The target was a sigma-70 family RNA polymerase sigma factor from Actinomycetota, possibly just one domain of it: MHTEEEIQRAAKLAEASDPSGVPMDDTTDLRAIAEAVDRVRAGEARIRELVVLARANGRSWGEIGIALGVSRQAARERFTEKVGT

The starting antibody Fv, with its heavy chain (HC) and light chain (LC) each numbered sequentially: VH: EVQLQESGPSLVKPSQTLSLTCSVTGDSVSSTQWSWIRKFPGNKLEYMGYIDADGDTYYHPSLKSRISITRDTSKNQYYLQLNSVTTEDTATYYCASAIGDVWGAGTTVTVSS VL: DIVLTQSPATLSVTPGDSVSLSCRASQSIGKYLHWYQQKSHESPRLLIKYANQRMSGIPSRFSGSGSGTDFTLSINSVETEDFGMYFCQQLHTELRTFGGGTKLEIK

Every structure and effect described here was computed by a predictive model, not measured.

Round 1 tried HC A53E in CDR-H2, where the alanine only grazed target Ser60. Predicted affinity fell sharply, and the starting design remained the incumbent. The mutant could not be placed reliably on the target, but a long, charged side chain may have been hard to accommodate beside that target loop.

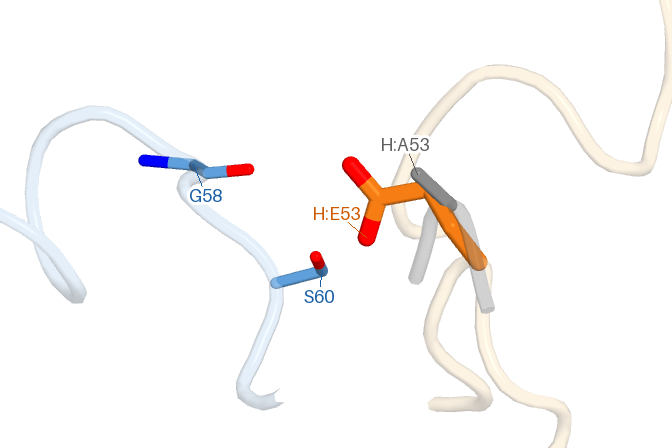
HC A53E near target Gly58 and Ser60, with the old side chain in gray, the new one in orange and target residues in blue. Here and below, any dashes link polar atoms that lie close in one sampled model; the text counts only contacts that most of the models share.

Round 2 paired HC I99L + LC T93P. HC Ile99 in CDR-H3 rested against target Asn57, while LC Thr93 in CDR-L3 hardly reached target Glu81. The modelled interaction got weaker. No trustworthy geometry emerged, so either the leucine's different branching or a proline constraining the loop could have been responsible.

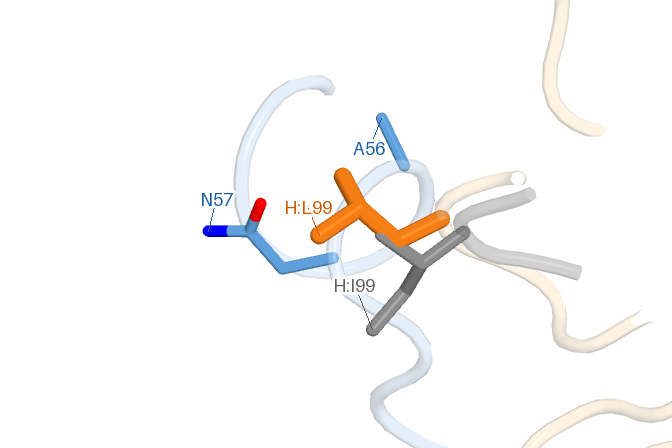
HC I99L beside target Ala56 and Asn57.

Round 3 introduced LC Y32K in CDR-L1. The tyrosine lay against Val52, Leu53 and Ala56 on a target helix and hydrogen-bonded to the backbone of target Glu49. Predicted affinity was essentially unchanged, and the mutation was not kept. Lysine still touched Val52 and Leu53, probably through its hydrocarbon stem. Elsewhere, LC Tyr50 lost contact with target Ala56, while LC Glu94 gained packing and a backbone hydrogen bond with target Glu81, so gains and losses may have cancelled.

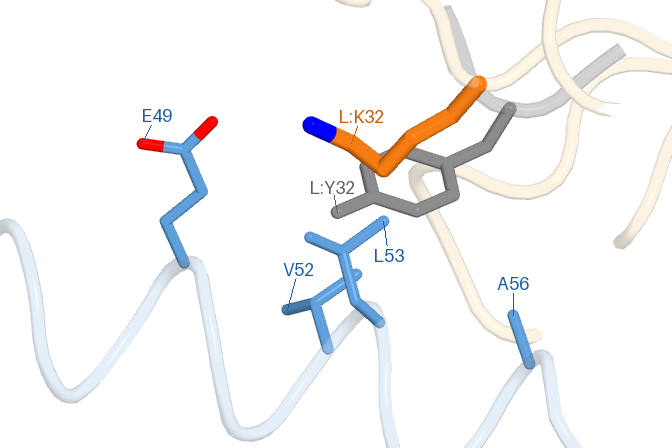
LC Y32K with target Glu49, Val52, Leu53 and Ala56.

Round 4 made HC D52N, at a CDR-H2 aspartate that formed a salt bridge with target Arg55 and touched target Ser60. This was predicted to destabilize the complex. The new contacts were uncertain, but asparagine is nearly the same shape as aspartate, which pointed to the missing negative charge as the likely cause.

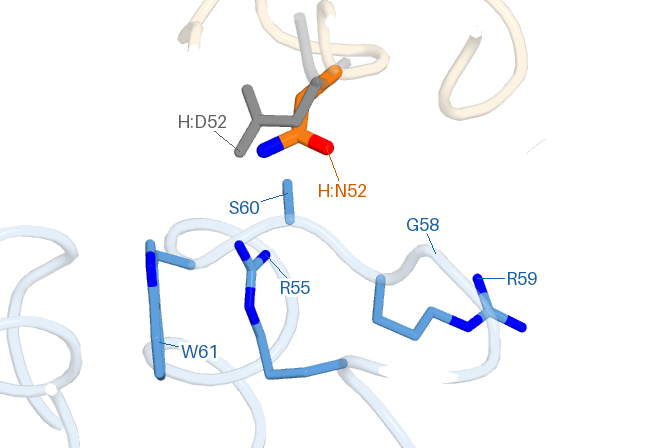
HC D52N among target Arg55, Gly58, Arg59, Ser60 and Trp61.

Round 5 combined HC Q33T + HC D52H + HC A53S + LC Y50T. HC Gln33 in CDR-H1 hydrogen-bonded to the target backbone at Arg55 and Arg59 and leaned on Gly58. HC Asp52 paired with target Arg55, and HC Ala53 sat near target Ser60. LC Tyr50 in CDR-L2 covered target Leu53 and Ala56 and hydrogen-bonded to Asn57. Predicted affinity decreased, with no dependable structure to inspect. Removing the aspartate's charge again was a plausible contributor, though the mutations could not be separated.

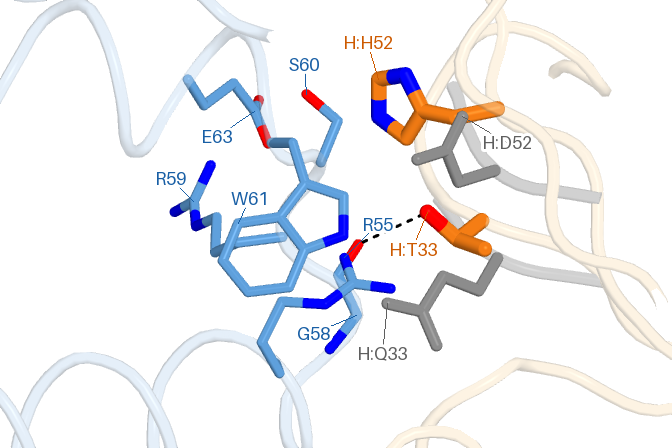
HC D52H + HC Q33T with target Arg55, Gly58, Arg59, Ser60, Trp61 and Glu63.

Round 6 tested LC Y32F, removing the hydroxyl from the tyrosine that lay along the target helix and bonded to its Glu49 backbone. Predicted affinity rose, and this design became the incumbent. Phenylalanine packed against target Glu49, Val52 and Leu53, and LC Arg96 no longer held its positive charge close to that of target Arg55. The hydrogen bond appeared dispensable, as it had with lysine, and a nonpolar ring probably suited this largely hydrophobic patch better.

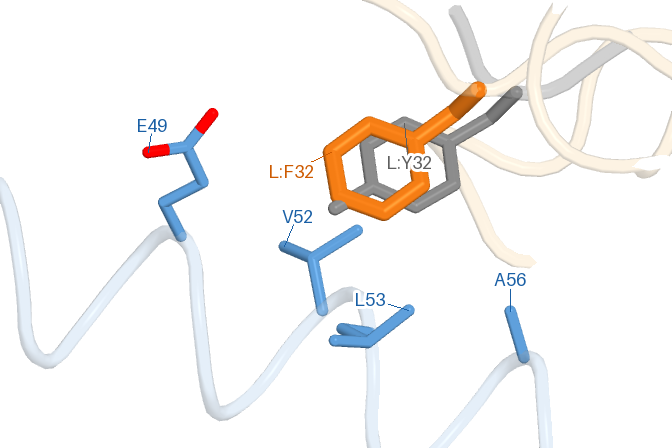
LC Y32F against target Glu49, Val52, Leu53 and Ala56.

Round 7 brought HC D54W + HC I99F + LC F32H + LC T93I. HC Asp54 in CDR-H2 hydrogen-bonded to target Ser60 and the backbone of Trp61 and Gly62, and also touched Arg72. HC Ile99 met target Asn57, LC Phe32 covered the helix patch, and LC Thr93 had no steady partner. The modelled interaction got much weaker, and the binding mode was unresolved. Losing the aspartate's hydrogen bonds and putting a more polar ring on the patch could both have hurt.

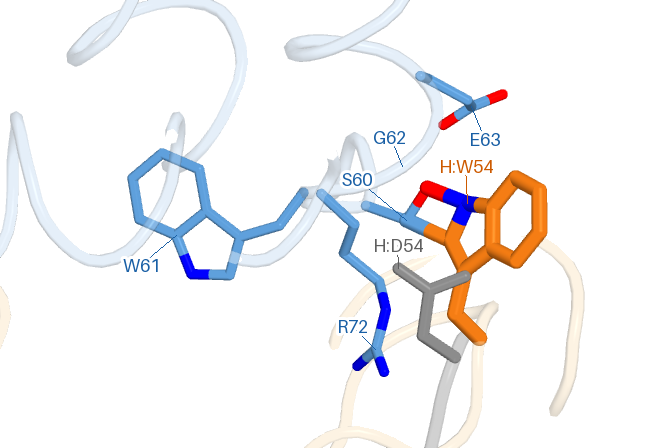
HC D54W near target Ser60, Trp61, Gly62, Glu63 and Arg72.

Round 8 applied HC D52Q + HC A53Q + LC T93Y + LC E94F. HC Asp52 and LC Glu94 in CDR-L3 both formed salt bridges with target Arg55, whereas the other two residues made little or no contact. A large decrease in predicted affinity followed. The contacts could not be read with confidence, but depriving Arg55 of its acidic partners was a likely factor.

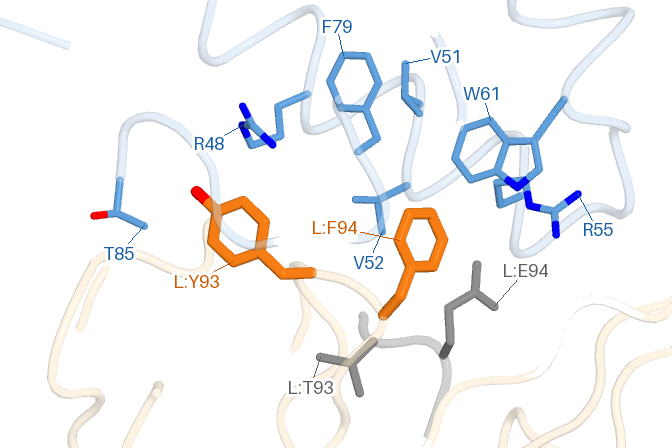
LC E94F + LC T93Y with target Arg48, Val51, Val52, Arg55, Trp61, Phe79 and Thr85.

Round 9 tried HC Q33Y + HC D54Y, replacing residues that hydrogen-bonded to the target backbone, the glutamine at Arg55 and Arg59 and the aspartate at Trp61 and Gly62. The pair was predicted to destabilize the complex severely. HC Tyr33 kept the bond to Arg55 and lay against it and Gly58, while HC Tyr54 touched target Ser60, Gly62 and Arg72 without hydrogen bonding. The HC Asp52 salt bridge disappeared, and LC Arg96 again approached target Arg55. The rings seemed to provide packing at the expense of a more valuable polar network.

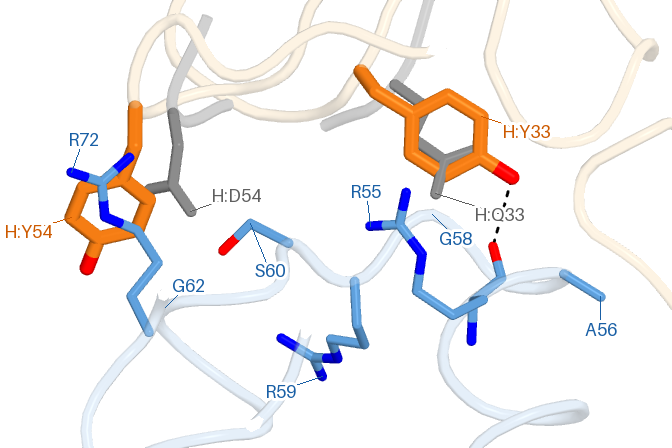
HC D54Y + HC Q33Y around target Arg55, Ala56, Gly58, Arg59, Ser60, Gly62 and Arg72.

Round 10 joined HC I99W + LC Y50I. Both original residues touched target Asn57, and the tyrosine also hydrogen-bonded to it and covered Leu53 and Ala56. Predicted affinity fell steeply. Without a credible model of the complex, crowding by tryptophan and loss of the tyrosine's contacts remained only possibilities.

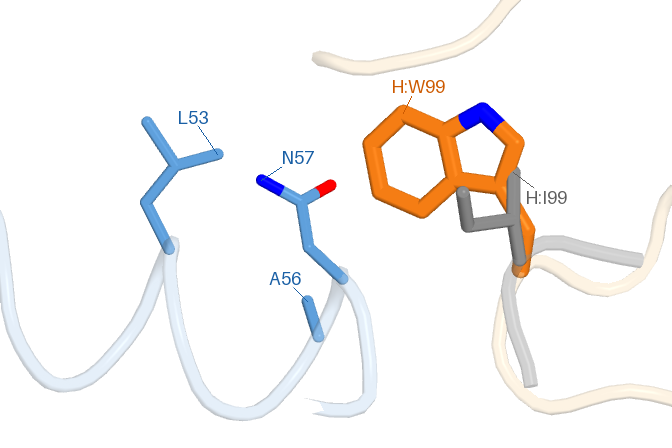
HC I99W beside target Leu53, Ala56 and Asn57.

Round 11 made HC A53G + LC L91V. The alanine skimmed target Ser60, and the CDR-L3 leucine sat against target Ala56. The modelled interaction got stronger, and both mutations joined LC Y32F in the incumbent. The smaller residues made the same contacts as before, and LC Arg96 even moved back near the like-charged target Arg55, so the contacts did not explain the gain.

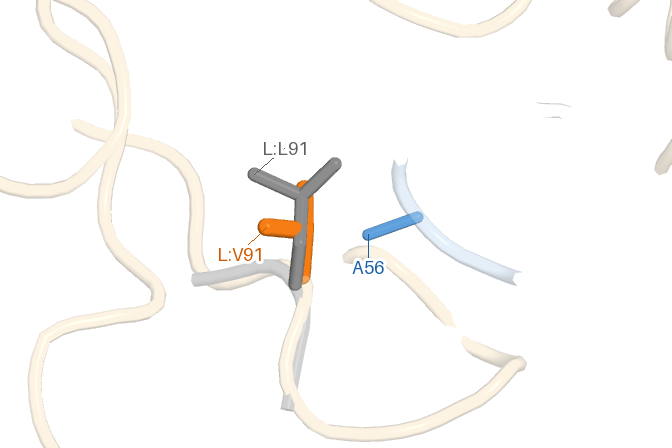
LC L91V next to target Ala56.

Round 12 combined HC Y50E + HC G53Y + HC A98T + LC E94Y. HC Tyr50 in CDR-H2 hydrogen-bonded to and packed against target Arg55, the salt-bridge partner of LC Glu94. HC Gly53 brushed target Ser60, and HC Ala98 in CDR-H3 lightly met target Ala56, Asn57 and Gly58. Predicted affinity decreased greatly, leaving no convincing arrangement of the partners. Disturbing the surroundings of Arg55 or adding bulk at close quarters might have accounted for it.

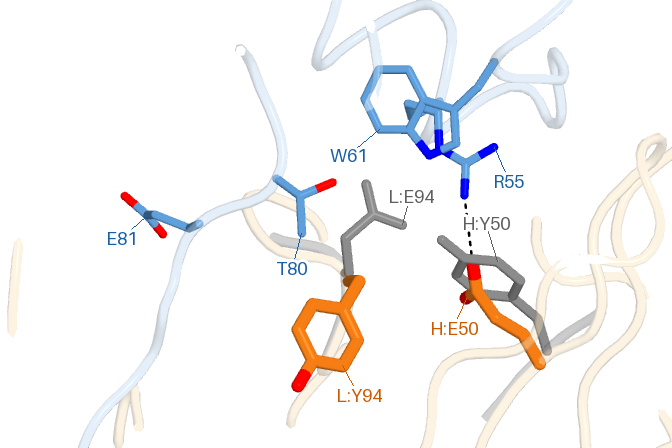
LC E94Y + HC Y50E with target Arg55, Trp61, Thr80 and Glu81.

Round 13 tested HC T32S + HC D54W. The CDR-H1 threonine hydrogen-bonded to the backbone of target Gly58, and the aspartate to target Ser60 and the Gly62 backbone. The result was a far weaker modelled interaction. Serine scarcely reached Gly58, while tryptophan kept a bond to Ser60 but only packed against Gly62 and Arg72. HC Gln33 lost its bond to the target backbone at Arg59, although HC Asp52 gained one at Trp61. A looser hold on the target's backbone was a reasonable explanation.

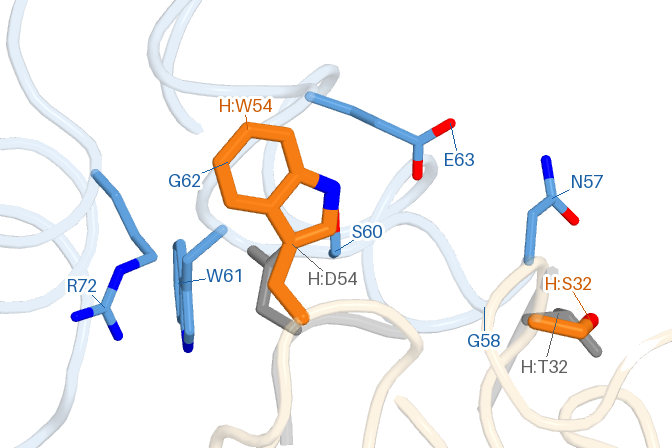
HC D54W + HC T32S near target Asn57, Gly58, Ser60, Trp61, Gly62, Glu63 and Arg72.

Round 14 introduced HC D54T + HC D56G in CDR-H2. HC Asp54 bonded to target Ser60 and Gly62, while HC Asp56 formed salt bridges with target Arg72 and Arg76 and touched Trp61. Predicted affinity fell a long way. No reliable contacts were available, but neither replacement was bulky, suggesting that this basic part of the target needed the negative charge.

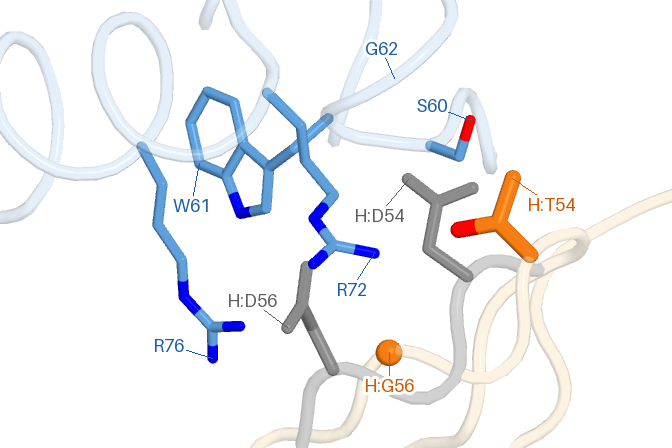
HC D54T + HC D56G with target Ser60, Trp61, Gly62, Arg72 and Arg76.

Round 15 tried LC G30S, at a CDR-L1 glycine with no consistent target contact. Predicted affinity stayed about level, so the incumbent was retained. Serine added a hydrogen bond to target Glu49, which perhaps did little more than replace bonds to water.

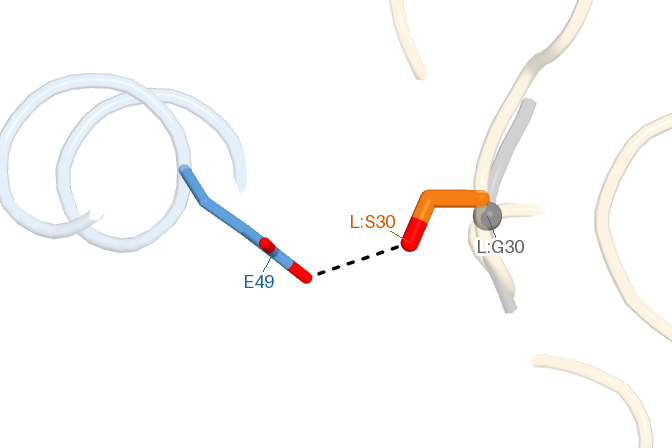
LC G30S beside target Glu49.

Round 16 applied HC Q33L + HC I99T + LC G30S + LC H92Y. HC Gln33 bonded to the target backbone at Arg55, Gly58 and Arg59, and HC Ile99 touched target Asn57. LC Gly30 had no regular partner, and LC His92 in CDR-L3 just reached target Val52. The set was predicted to stabilize the complex and was carried into the incumbent.

HC Leu33 kept the packing and main-chain hydrogen bond with target Gly58 but gave up the glutamine's side-chain bonds. HC Thr99 still met target Asn57, LC Ser30 bonded to target Glu49, and LC Tyr92 settled against target Val52. HC Tyr50 stopped packing against target Arg55, and the close approach of like charges between that arginine and LC Arg96 vanished. Better coverage of Val52 and less repulsion may have helped, but no mutation could be credited individually, and LC G30S alone had been neutral.

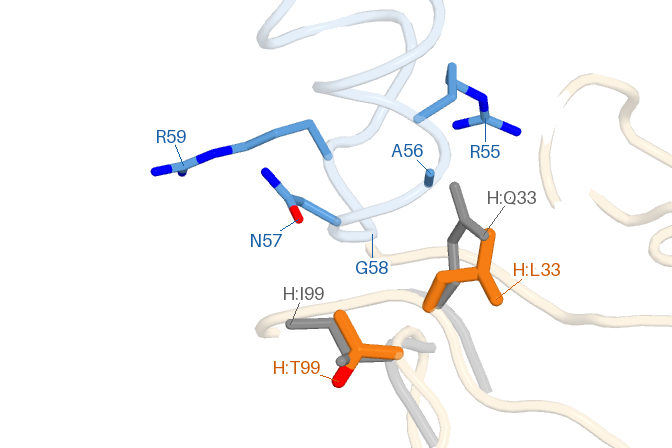
HC Q33L + HC I99T among target Arg55, Ala56, Asn57, Gly58 and Arg59.

That design was the best overall, with far higher predicted affinity than the start. It carried HC Q33L + A53G + I99T and LC G30S + Y32F + L91V + H92Y: VH: EVQLQESGPSLVKPSQTLSLTCSVTGDSVSSTLWSWIRKFPGNKLEYMGYIDGDGDTYYHPSLKSRISITRDTSKNQYYLQLNSVTTEDTATYYCASATGDVWGAGTTVTVSS VL: DIVLTQSPATLSVTPGDSVSLSCRASQSISKFLHWYQQKSHESPRLLIKYANQRMSGIPSRFSGSGSGTDFTLSINSVETEDFGMYFCQQVYTELRTFGGGTKLEIK

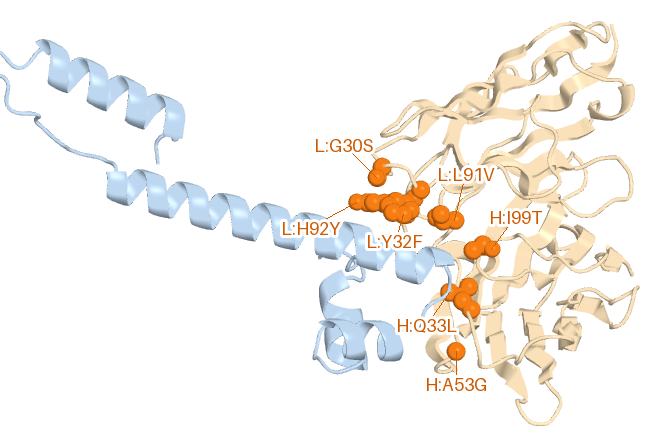
The final complex, with the target in pale blue, the binder in pale orange and side chains that differ from the start as orange spheres.

Against this target, the predictions favored acidic side chains facing the arginines: HC Asp52 and LC Glu94 at target Arg55, supported by a hydrogen bond from HC Tyr50, and HC Asp56 at target Arg72 and Arg76. Of these, only HC Asp52 was tested alone. Along the target stretch from Gly58 to Gly62, they favored compact hydrogen-bonding residues, HC Thr32 and Asp54, with a very small residue at HC 53, while HC 33 could be leucine.

On the target's Val52, Leu53 and Ala56 patch, the preference was for aromatic or nonpolar side chains, supplied by LC Phe32, Tyr50, Val91 and Tyr92, with a modest residue such as HC Thr99 beside target Asn57. The predictions argued against neutralizing the acids or putting glutamate at HC 53. Large aromatics at HC 33, 53, 54 or 99 also looked worth avoiding, although they were only tried in combinations. An extra hydrogen bond was not by itself enough to raise predicted affinity.